A single phenylalanine stands out at this site on the ADP compounds hydrolase NudE from Pseudomonadaceae: all three helices of the starting 64-residue minibinder touch it.

Target sequence: MRSLPTILKTELRARSDWFQIEALHLEFANGQQRVYERLRGSGYESVLVVALADPQHVLLVREYAVGVEQRVLGLPKGGVEPGETTLQAANRELMEEVGLRAGRLRELGTLTLAPGHLCHSCRVVLAEDLQPCIATGDEPEPLEVMQVPLSQLPALVASGELQEARAIAALFMALSRSSRI

Starting binder: MTFQEQFLEAADTMSPEQLEVYKFKLLAAAAEWLEAIERDPDATPEEREAARSFMRSVLELMRR

Computed backbone of the complex, before any changes:
């Protein structure tokens, strides 16, 4: 296994309120140098929450996604704020987007998004024992919250309503064990 | 029946057009799941096998 290339220099090429384009000057083991670019957001860590209302129902939300200019069905999600743990962020996002607080949370692993270009990772959290709470989120529009039977998820994927591969993978990560019965 | 087995079984009732879309979505999700599990030092042998077995089944589905 070859050593990782050496980062000789990191250079900011462009920035906006939310994004930065960084150029990394790399030296590979054979002495060749290359410049690669990556996109970095204002934060690089987020959570994706598999929230079970009961053993047979999962919560999905429909939220506007500017990248595709449509409301997209998926899992509750959001960025980790400074000073938060992954589990604290997951519960906060659940409270803000869904109006529920989880009594039991467990981190299941990490998914990446286009790691050849994006500096971003997403922690998958299983949330159970949900209780109503007062939401204090500042979402620009109400999110549609759906309690969905697990048995209906294949149909939502087949119809094209549930499209995001990471959401589907997170569902497998949380629910794949036969002992989940 | 496991959660992932329900997804494989659902394919049997789909039209060819639905199946084409479905199988590629499952392939993408299976790849994401497998990568996450293989990178996780705390994943149990059972979790690793579930992801690997699902990927094998999805690859077989792709042959349809």
């Amino acid at each position: 296994m070859r050593s990782l290339p050496t980062i000789l220099k990191t250079e900011l090429r462009a920035r906006s309120d939310w994004f930065q384009i960084e150029a990394l000057h790399l030296e590979f083991a054979n002495g060749q140098q290359r410049v690669y670019e990556r996109l970095r957001g204002s934060g690089y860590e987020s959570v994706l929450v598999v929230a079970l209302a009961d053993p047979q129902h999962v919560l999905l939300v429909r939220e506007y996604a500017v990248g595709v200019e449509q409301r997209v069905l998926g899992l509750p999600k959001g960025g980790v704020e400074p000073g938060e743990t992954t589990l604290q962020a997951a519960n906060r996002e659940l409270m803000e987007e869904v109006g529920l607080r989880a009594g039991r949370l467990r981190e299941l692993g990490t998914l990446t998004l286009a790691p050849g270009h994006l500096c971003h990772s997403c922690r998958v959290v299983l949330a159970e024992d949900l209780q109503p709470c007062i939401a204090t989120g500042d979402e620009p529009e109400p999110l549609e919250v759906m309690q969905v039977p697990l048995s209906q998820l294949p149909a939502l994927v087949a119809s094209g309503e549930l499209q995001e591969a990471r959401a589907i993978a997170a569902l497998f990560m949380a629910l794949s064990r036969s002992s989940r019965i | 029946m496991t959660f992932q087995e329900q997804f494989l079984e659902a394919a049997d009732t789909m039209s060819p057009e639905q199946l084409e879309v479905y199988k590629f979505k499952l392939l993408a999700a299976a790849a994401e799941w497998l990568e996450a599990i293989e990178r996780d030092p705390d994943a149990t042998p059972e979790e690793r096998e579930a992801a690997r077995s699902f990927m094998r089944s999805v690859l077989e589905l792709m042959r349809r």

Every structure, gain, loss and neutral result here is a computed estimate rather than a measurement. Each round makes substitutions in the template, the best binder so far, and is judged against it.

## Round 1: Phe7Ala

Binder Phe7, in helix 1, lies against the target's Leu153, Pro154 and central phenylalanine, Phe172. The Phe7Ala variant is predicted to bind worse and is dropped. It has no reliably modelled position on the target, probably because a methyl group cannot cover the hydrophobic patch that the ring spans.

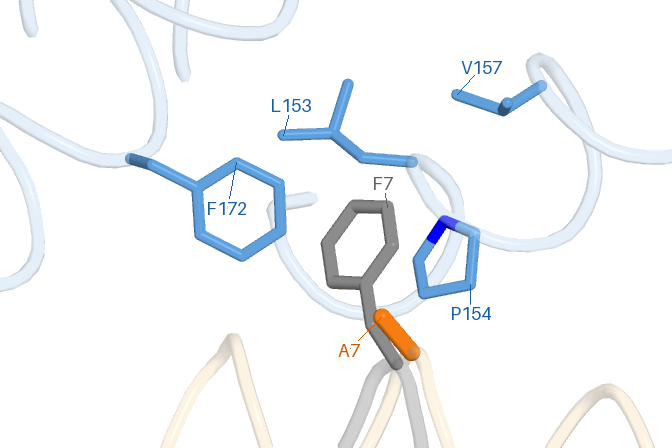
Phe7Ala beside target Leu153, Pro154, Val157 and Phe172, with the old side chain gray, the new one orange and the target's residues blue. Throughout, dashed lines are the polar contacts of just the one model drawn; a bond that most other predictions lack is treated as absent in the text.

## Round 2: Glu35Ala/Arg39Gln

In binder helix 2, Glu35 grazes target Thr112, and Arg39 grazes target Thr110 and Thr112. With Glu35Ala/Arg39Gln, the binder is expected to perform like the template, which stays. Neither new residue keeps a steady contact, suggesting that these charged side chains at the rim contribute little.

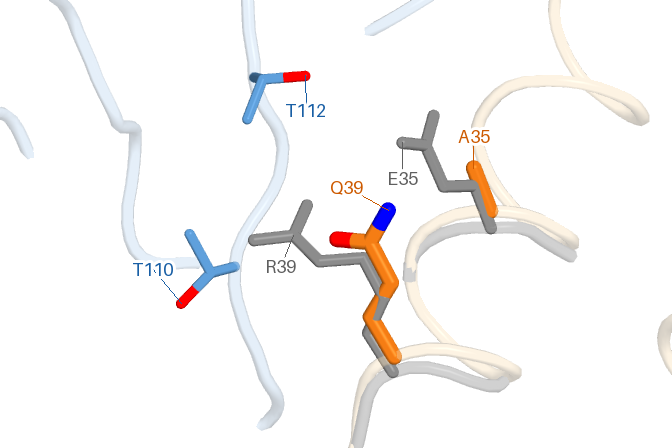
Glu35Ala/Arg39Gln near target Thr110 and Thr112.

## Round 3: Phe54Glu

Binder Phe54 reaches from helix 3 to target Phe172. The computed binding call for Phe54Glu is a loss, so phenylalanine stays. No dependable binding arrangement emerges. A carboxylate is costly to remove from water and likely suits this aromatic contact poorly.

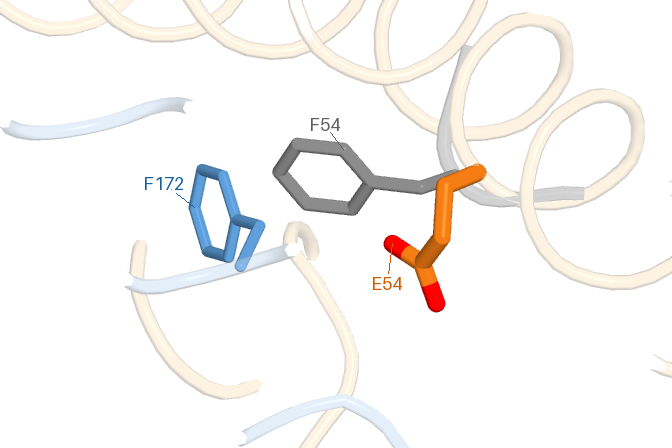
Phe54Glu overlaid on the template's pose, with target Phe172.

## Round 4: Tyr22Met/Ala29Met

Along binder helix 2, Tyr22 covers target Pro154, Val157 and Ala158, while Ala29 meets target Ile168 and Phe172. With Tyr22Met/Ala29Met present, the binder's hold is predicted to loosen, and the pair is discarded. The variant's placement is uncertain. Losing the broad ring, crowding the alanine's space, or both could be responsible.

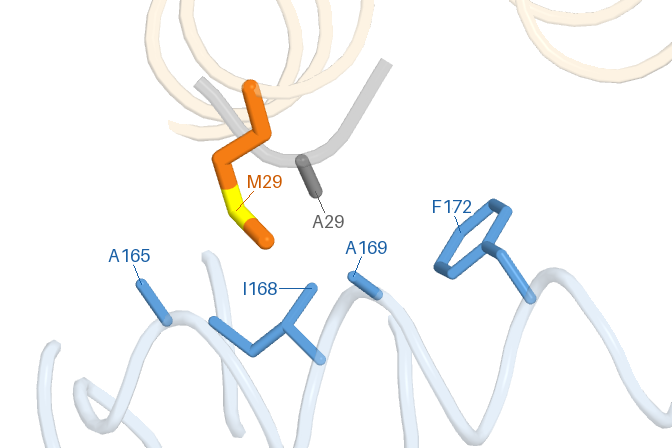
Ala29Met among target Ala165, Ile168, Ala169 and Phe172.

## Round 5: Phe3Leu/Phe54Tyr

Binder Phe3, in helix 1, nestles among target Leu153, Leu171, Phe172 and Leu175, and binder Phe54 also touches Phe172. The Phe3Leu/Phe54Tyr variant is modelled as binding worse, leaving the template unchanged. It cannot be placed with confidence, and this round cannot separate the effect of removing one ring from that of adding a hydroxyl to the other.

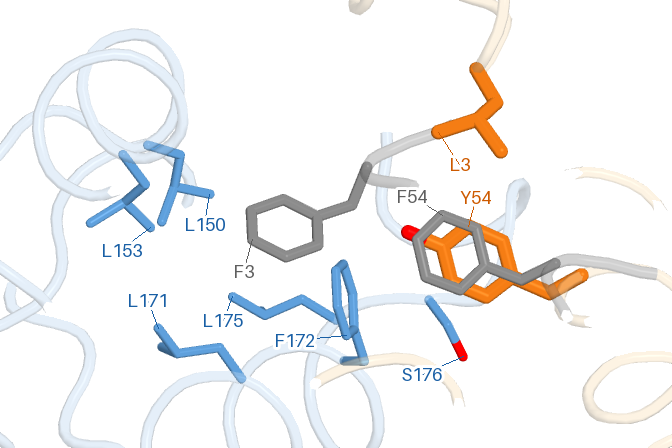
Phe3Leu/Phe54Tyr overlaid on the template's pose, with target Leu153, Leu171, Phe172 and Leu175.

## Round 6: Phe3Val/Ala29Leu

Phe3Val/Ala29Leu shrinks the binder residue facing the target's leucine cluster and enlarges the one against target Ile168 and Phe172. In the prediction, this binder underperforms the template and is set aside. Its docking is unresolved. Valine may be too short to fill the cluster, or leucine too bulky at position 29.

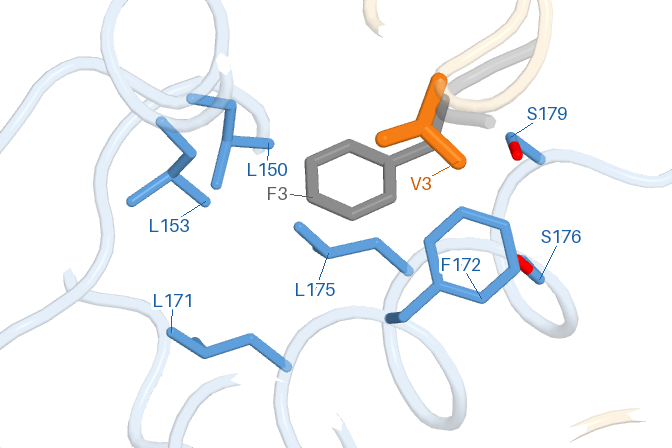
Phe3Val with target Leu150, Leu153, Leu171, Phe172 and Leu175.

## Round 7: Ala36Trp

Binder Ala36, in helix 2, rests on target Met173. The predicted binding call for Ala36Trp is a loss, and alanine remains. There is no trustworthy complex to inspect, but the large indole plausibly needs more room than this spot offers.

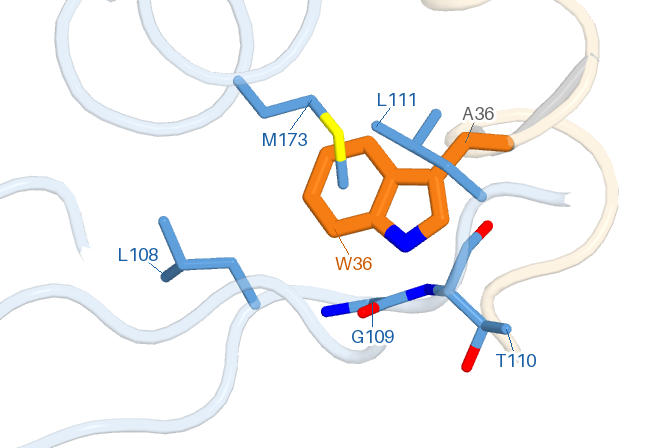
Ala36Trp overlaid on the template's pose, with target Leu108, Thr110, Leu111 and Met173.

## Round 8: Ala29Gln/Phe54Met

Binder Ala29 and Phe54 both touch target Phe172, and the alanine also meets target Ile168. Given Ala29Gln/Phe54Met, the binder's hold is expected to loosen, so neither is kept. The model settles on no convincing arrangement. Glutamine may force a polar amide into a tight nonpolar space, and methionine may replace ring packing poorly, but neither effect is isolated.

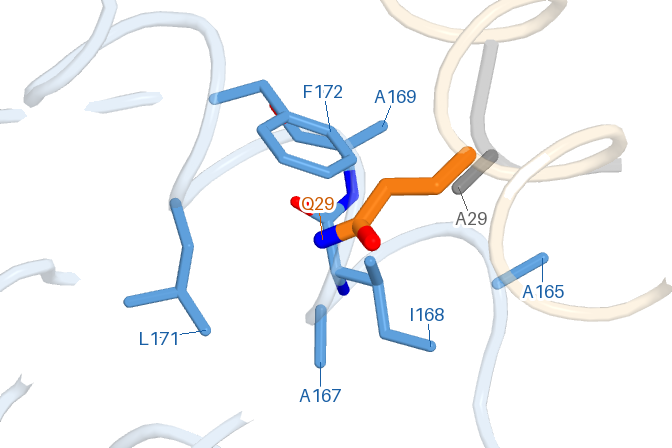
Ala29Gln overlaid on the template's pose, with target Ala165, Ile168, Ala169 and Phe172.

## Round 9: Gln4Lys

Binder Gln4, near the start of helix 1, leans on target Phe172 and Ser176. The Gln4Lys variant binds worse by computation and is not retained. Its contacts cannot be read reliably. A positive charge may be unwelcome beside the target's ring or at the positive end of the binder's helix dipole.

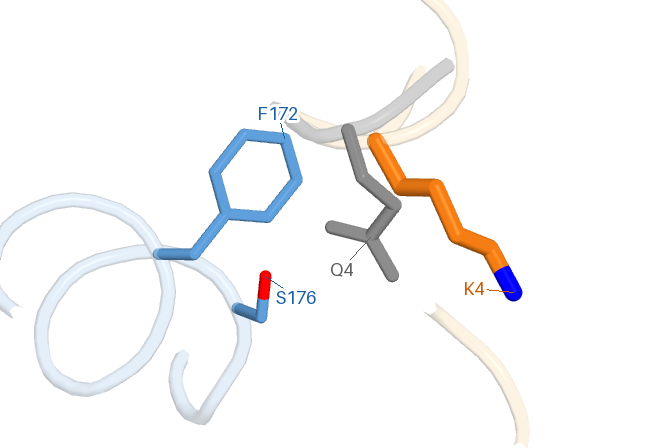
Gln4Lys beside target Phe172 and Ser176.

## Round 10: Gln4Pro

Gln4Pro replaces the same glutamine against target Phe172 and Ser176. The binder is predicted to outperform the template and takes its place. Proline touches the same two residues, so the contacts alone do not explain the gain. Its rigid, nonpolar ring often suits a helix's first turn and may steady this end of the binder.

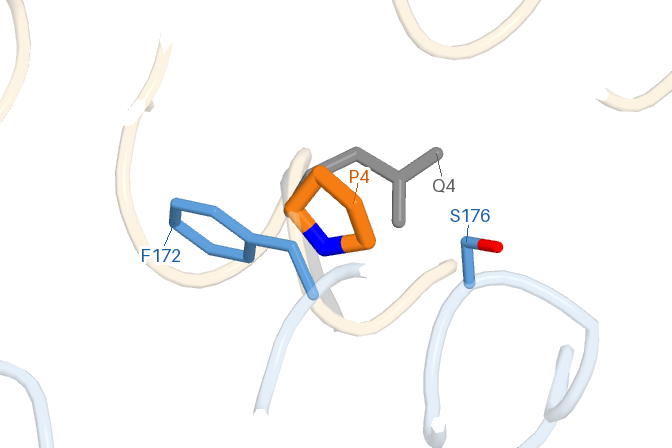
Gln4Pro beside target Phe172 and Ser176.

## Round 11: Phe3Leu

In the new template, binder Phe3 contacts target Leu150, Leu153, Leu171, Phe172, Leu175 and Ile181. The computed binding call for Phe3Leu is a large gain, and it is carried forward.

Leucine gives up target Leu150 and Ile181, keeps the other four, and forms a backbone-to-backbone hydrogen bond with Leu175. Binder Thr2 now reaches target Ser176, and binder Phe7 reaches target Val157. The smaller side chain probably lets helix 1 seat more closely. This casts suspicion on Phe54Tyr in round 5, although that variant also lacks Pro4.

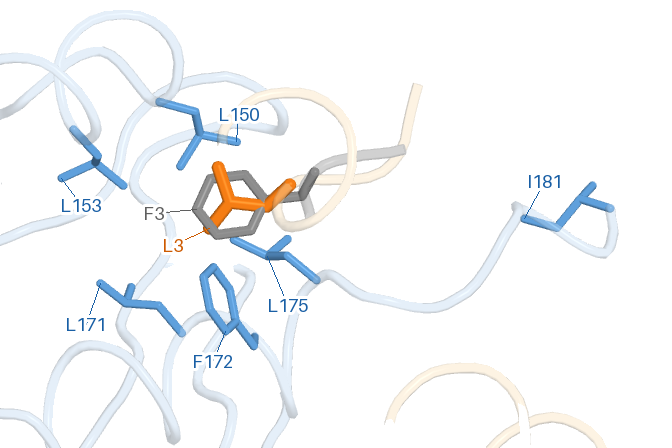
Phe3Leu among target Leu150, Leu153, Leu171, Phe172, Leu175 and Ile181.

## Round 12: Ala36Gln

Ala36Gln lengthens the small binder side chain facing target Met173. With it present, the modelled hold loosens greatly, and the template stands. Glutamine touches target Leu111 as well as Met173, but binder Trp33 loses its own contact with that methionine. The longer, polar residue seems to disturb more valuable packing nearby.

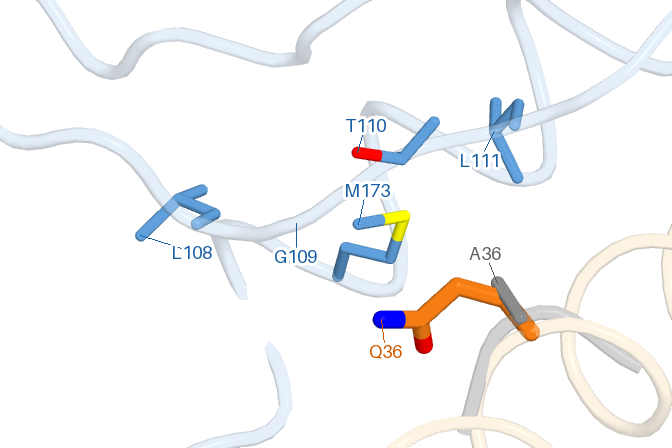
Ala36Gln near target Leu108, Thr110, Leu111 and Met173.

## Round 13: Trp33Tyr

Binder Trp33, in helix 2, spans target Phe172, Met173 and Ser176. The Trp33Tyr variant is expected to bind worse, so tryptophan stays. Tyrosine meets target Ala169, Phe172 and Met173 and hydrogen-bonds to Ser176, while binder Leu26 gains contact with target Phe172. These contacts do not account for the loss; perhaps the broader indole covers the surface better.

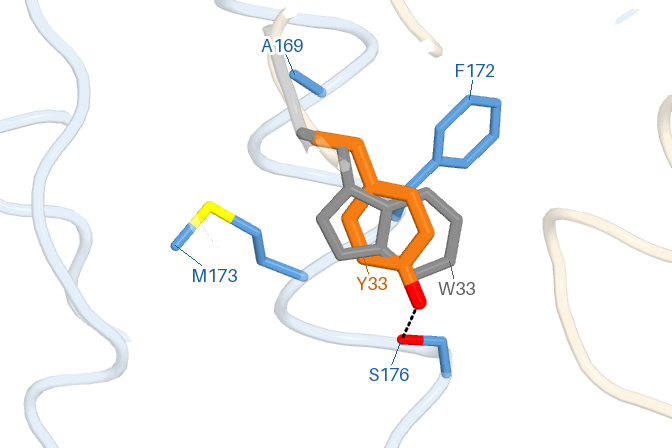
Trp33Tyr against target Ala169, Phe172, Met173 and Ser176.

## Round 14: Gln18Val/Lys25Arg

In binder helix 2, Gln18 has no lasting target contact, and Lys25 lies along target Val157 and Gln163. Assessed computationally, Gln18Val/Lys25Arg outperforms the template, and both substitutions are adopted.

Arginine keeps the lysine's contacts and adds hydrogen bonds to the backbone of target Val157 and Ala158. The new valine only brushes Ala158, and binder Ala36 slips off target Met173. Arginine's multiple donors suit exposed carbonyls near a helix end, which could explain the gain, but neither substitution is tested alone.

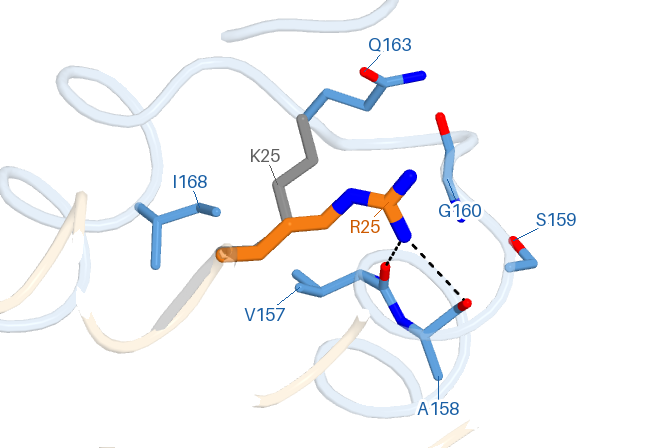
Lys25Arg near target Val157, Ala158 and Gln163.

## Round 15: Glu20Arg/Glu47Asp

Binder Glu20, in helix 2, makes no consistent target contact, while Glu47, in helix 3, forms a salt bridge with target Arg177. The predicted binding call for Glu20Arg/Glu47Asp is no change, and the template is kept. Aspartate preserves the bridge, the new arginine finds no steady partner, and binder Ala36 regains target Met173. Either acid apparently serves at position 47.

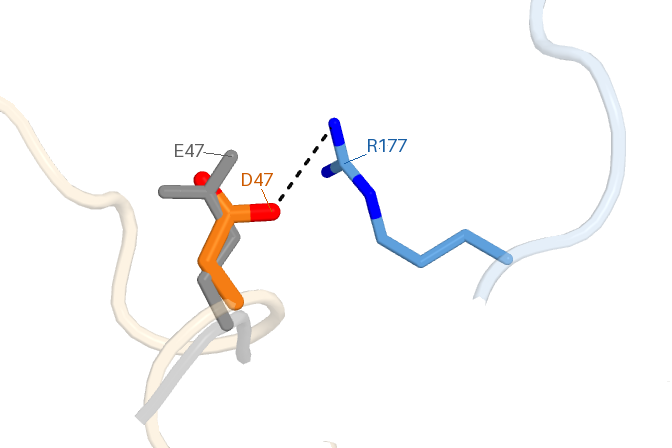
Glu47Asp with target Arg177.

## Round 16: Ala10Gly/Arg39Thr

Binder Ala10, in helix 1, sits on target Pro154, and binder Arg39 skims target Thr112. With Ala10Gly/Arg39Thr in place, the hold is predicted to loosen, so the pair is left out. Both positions lose those contacts, though binder Ala36 again meets target Met173. Glycine removes a packing methyl and tends to weaken helices, making it a plausible cause, but threonine may contribute too.

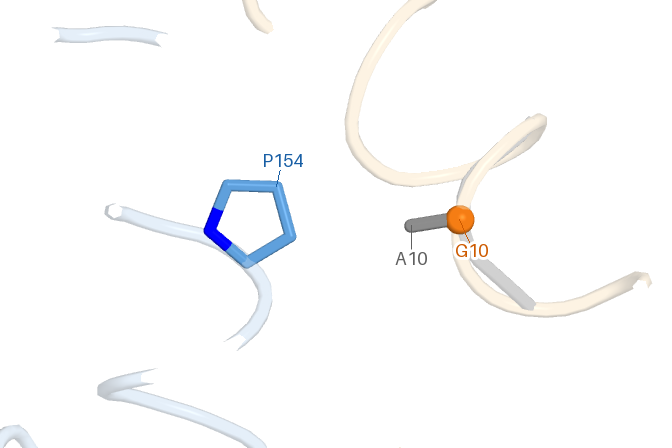
Ala10Gly beside target Pro154.

## The resulting binder

The best design carries Phe3Leu/Gln4Pro/Gln18Val/Lys25Arg. It is predicted to bind far better than the start, with a confidently modelled interface.

Final sequence: MTLPEQFLEAADTMSPEVLEVYKFRLLAAAAEWLEAIERDPDATPEEREAARSFMRSVLELMRR

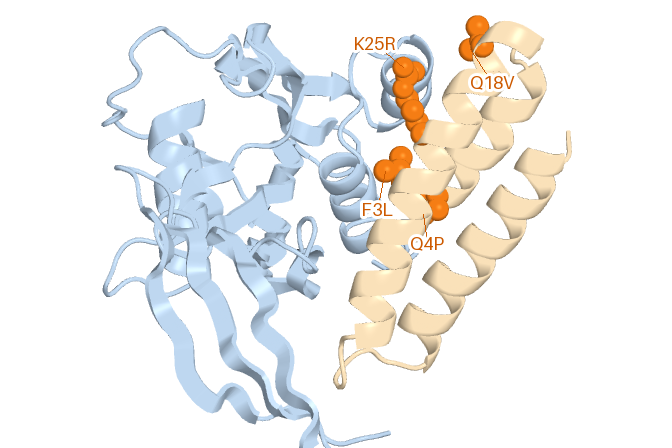
The whole final complex, with the target pale blue, the binder pale orange and the side chains that differ from the start as orange spheres.

## What the predictions favor

The predictions favor a close hydrophobic fit around target Phe172, supplied by binder Leu3, Pro4, Phe7, Trp33 and Phe54. Position 4 prefers proline to glutamine or lysine. Alongside that proline, position 3 prefers leucine to phenylalanine, while positions 7, 33 and 54 fare best with their original rings.

Binder Ala10, Met14 and Tyr22 extend the packing over target Pro154, Val157 and Ala158. At the edges, the favored design uses Arg25, introduced with Val18, to hydrogen-bond to the target's backbone, and an acid at position 47 to pair with target Arg177.

The models argue against enlarging binder Ala36 and probably Ala29, which is only changed in pairs. They also disfavor stripping the ring from position 7, placing lysine at 4 or glutamate at 54, and possibly using glycine at 10. Binder positions 20 and 35 appear more forgiving.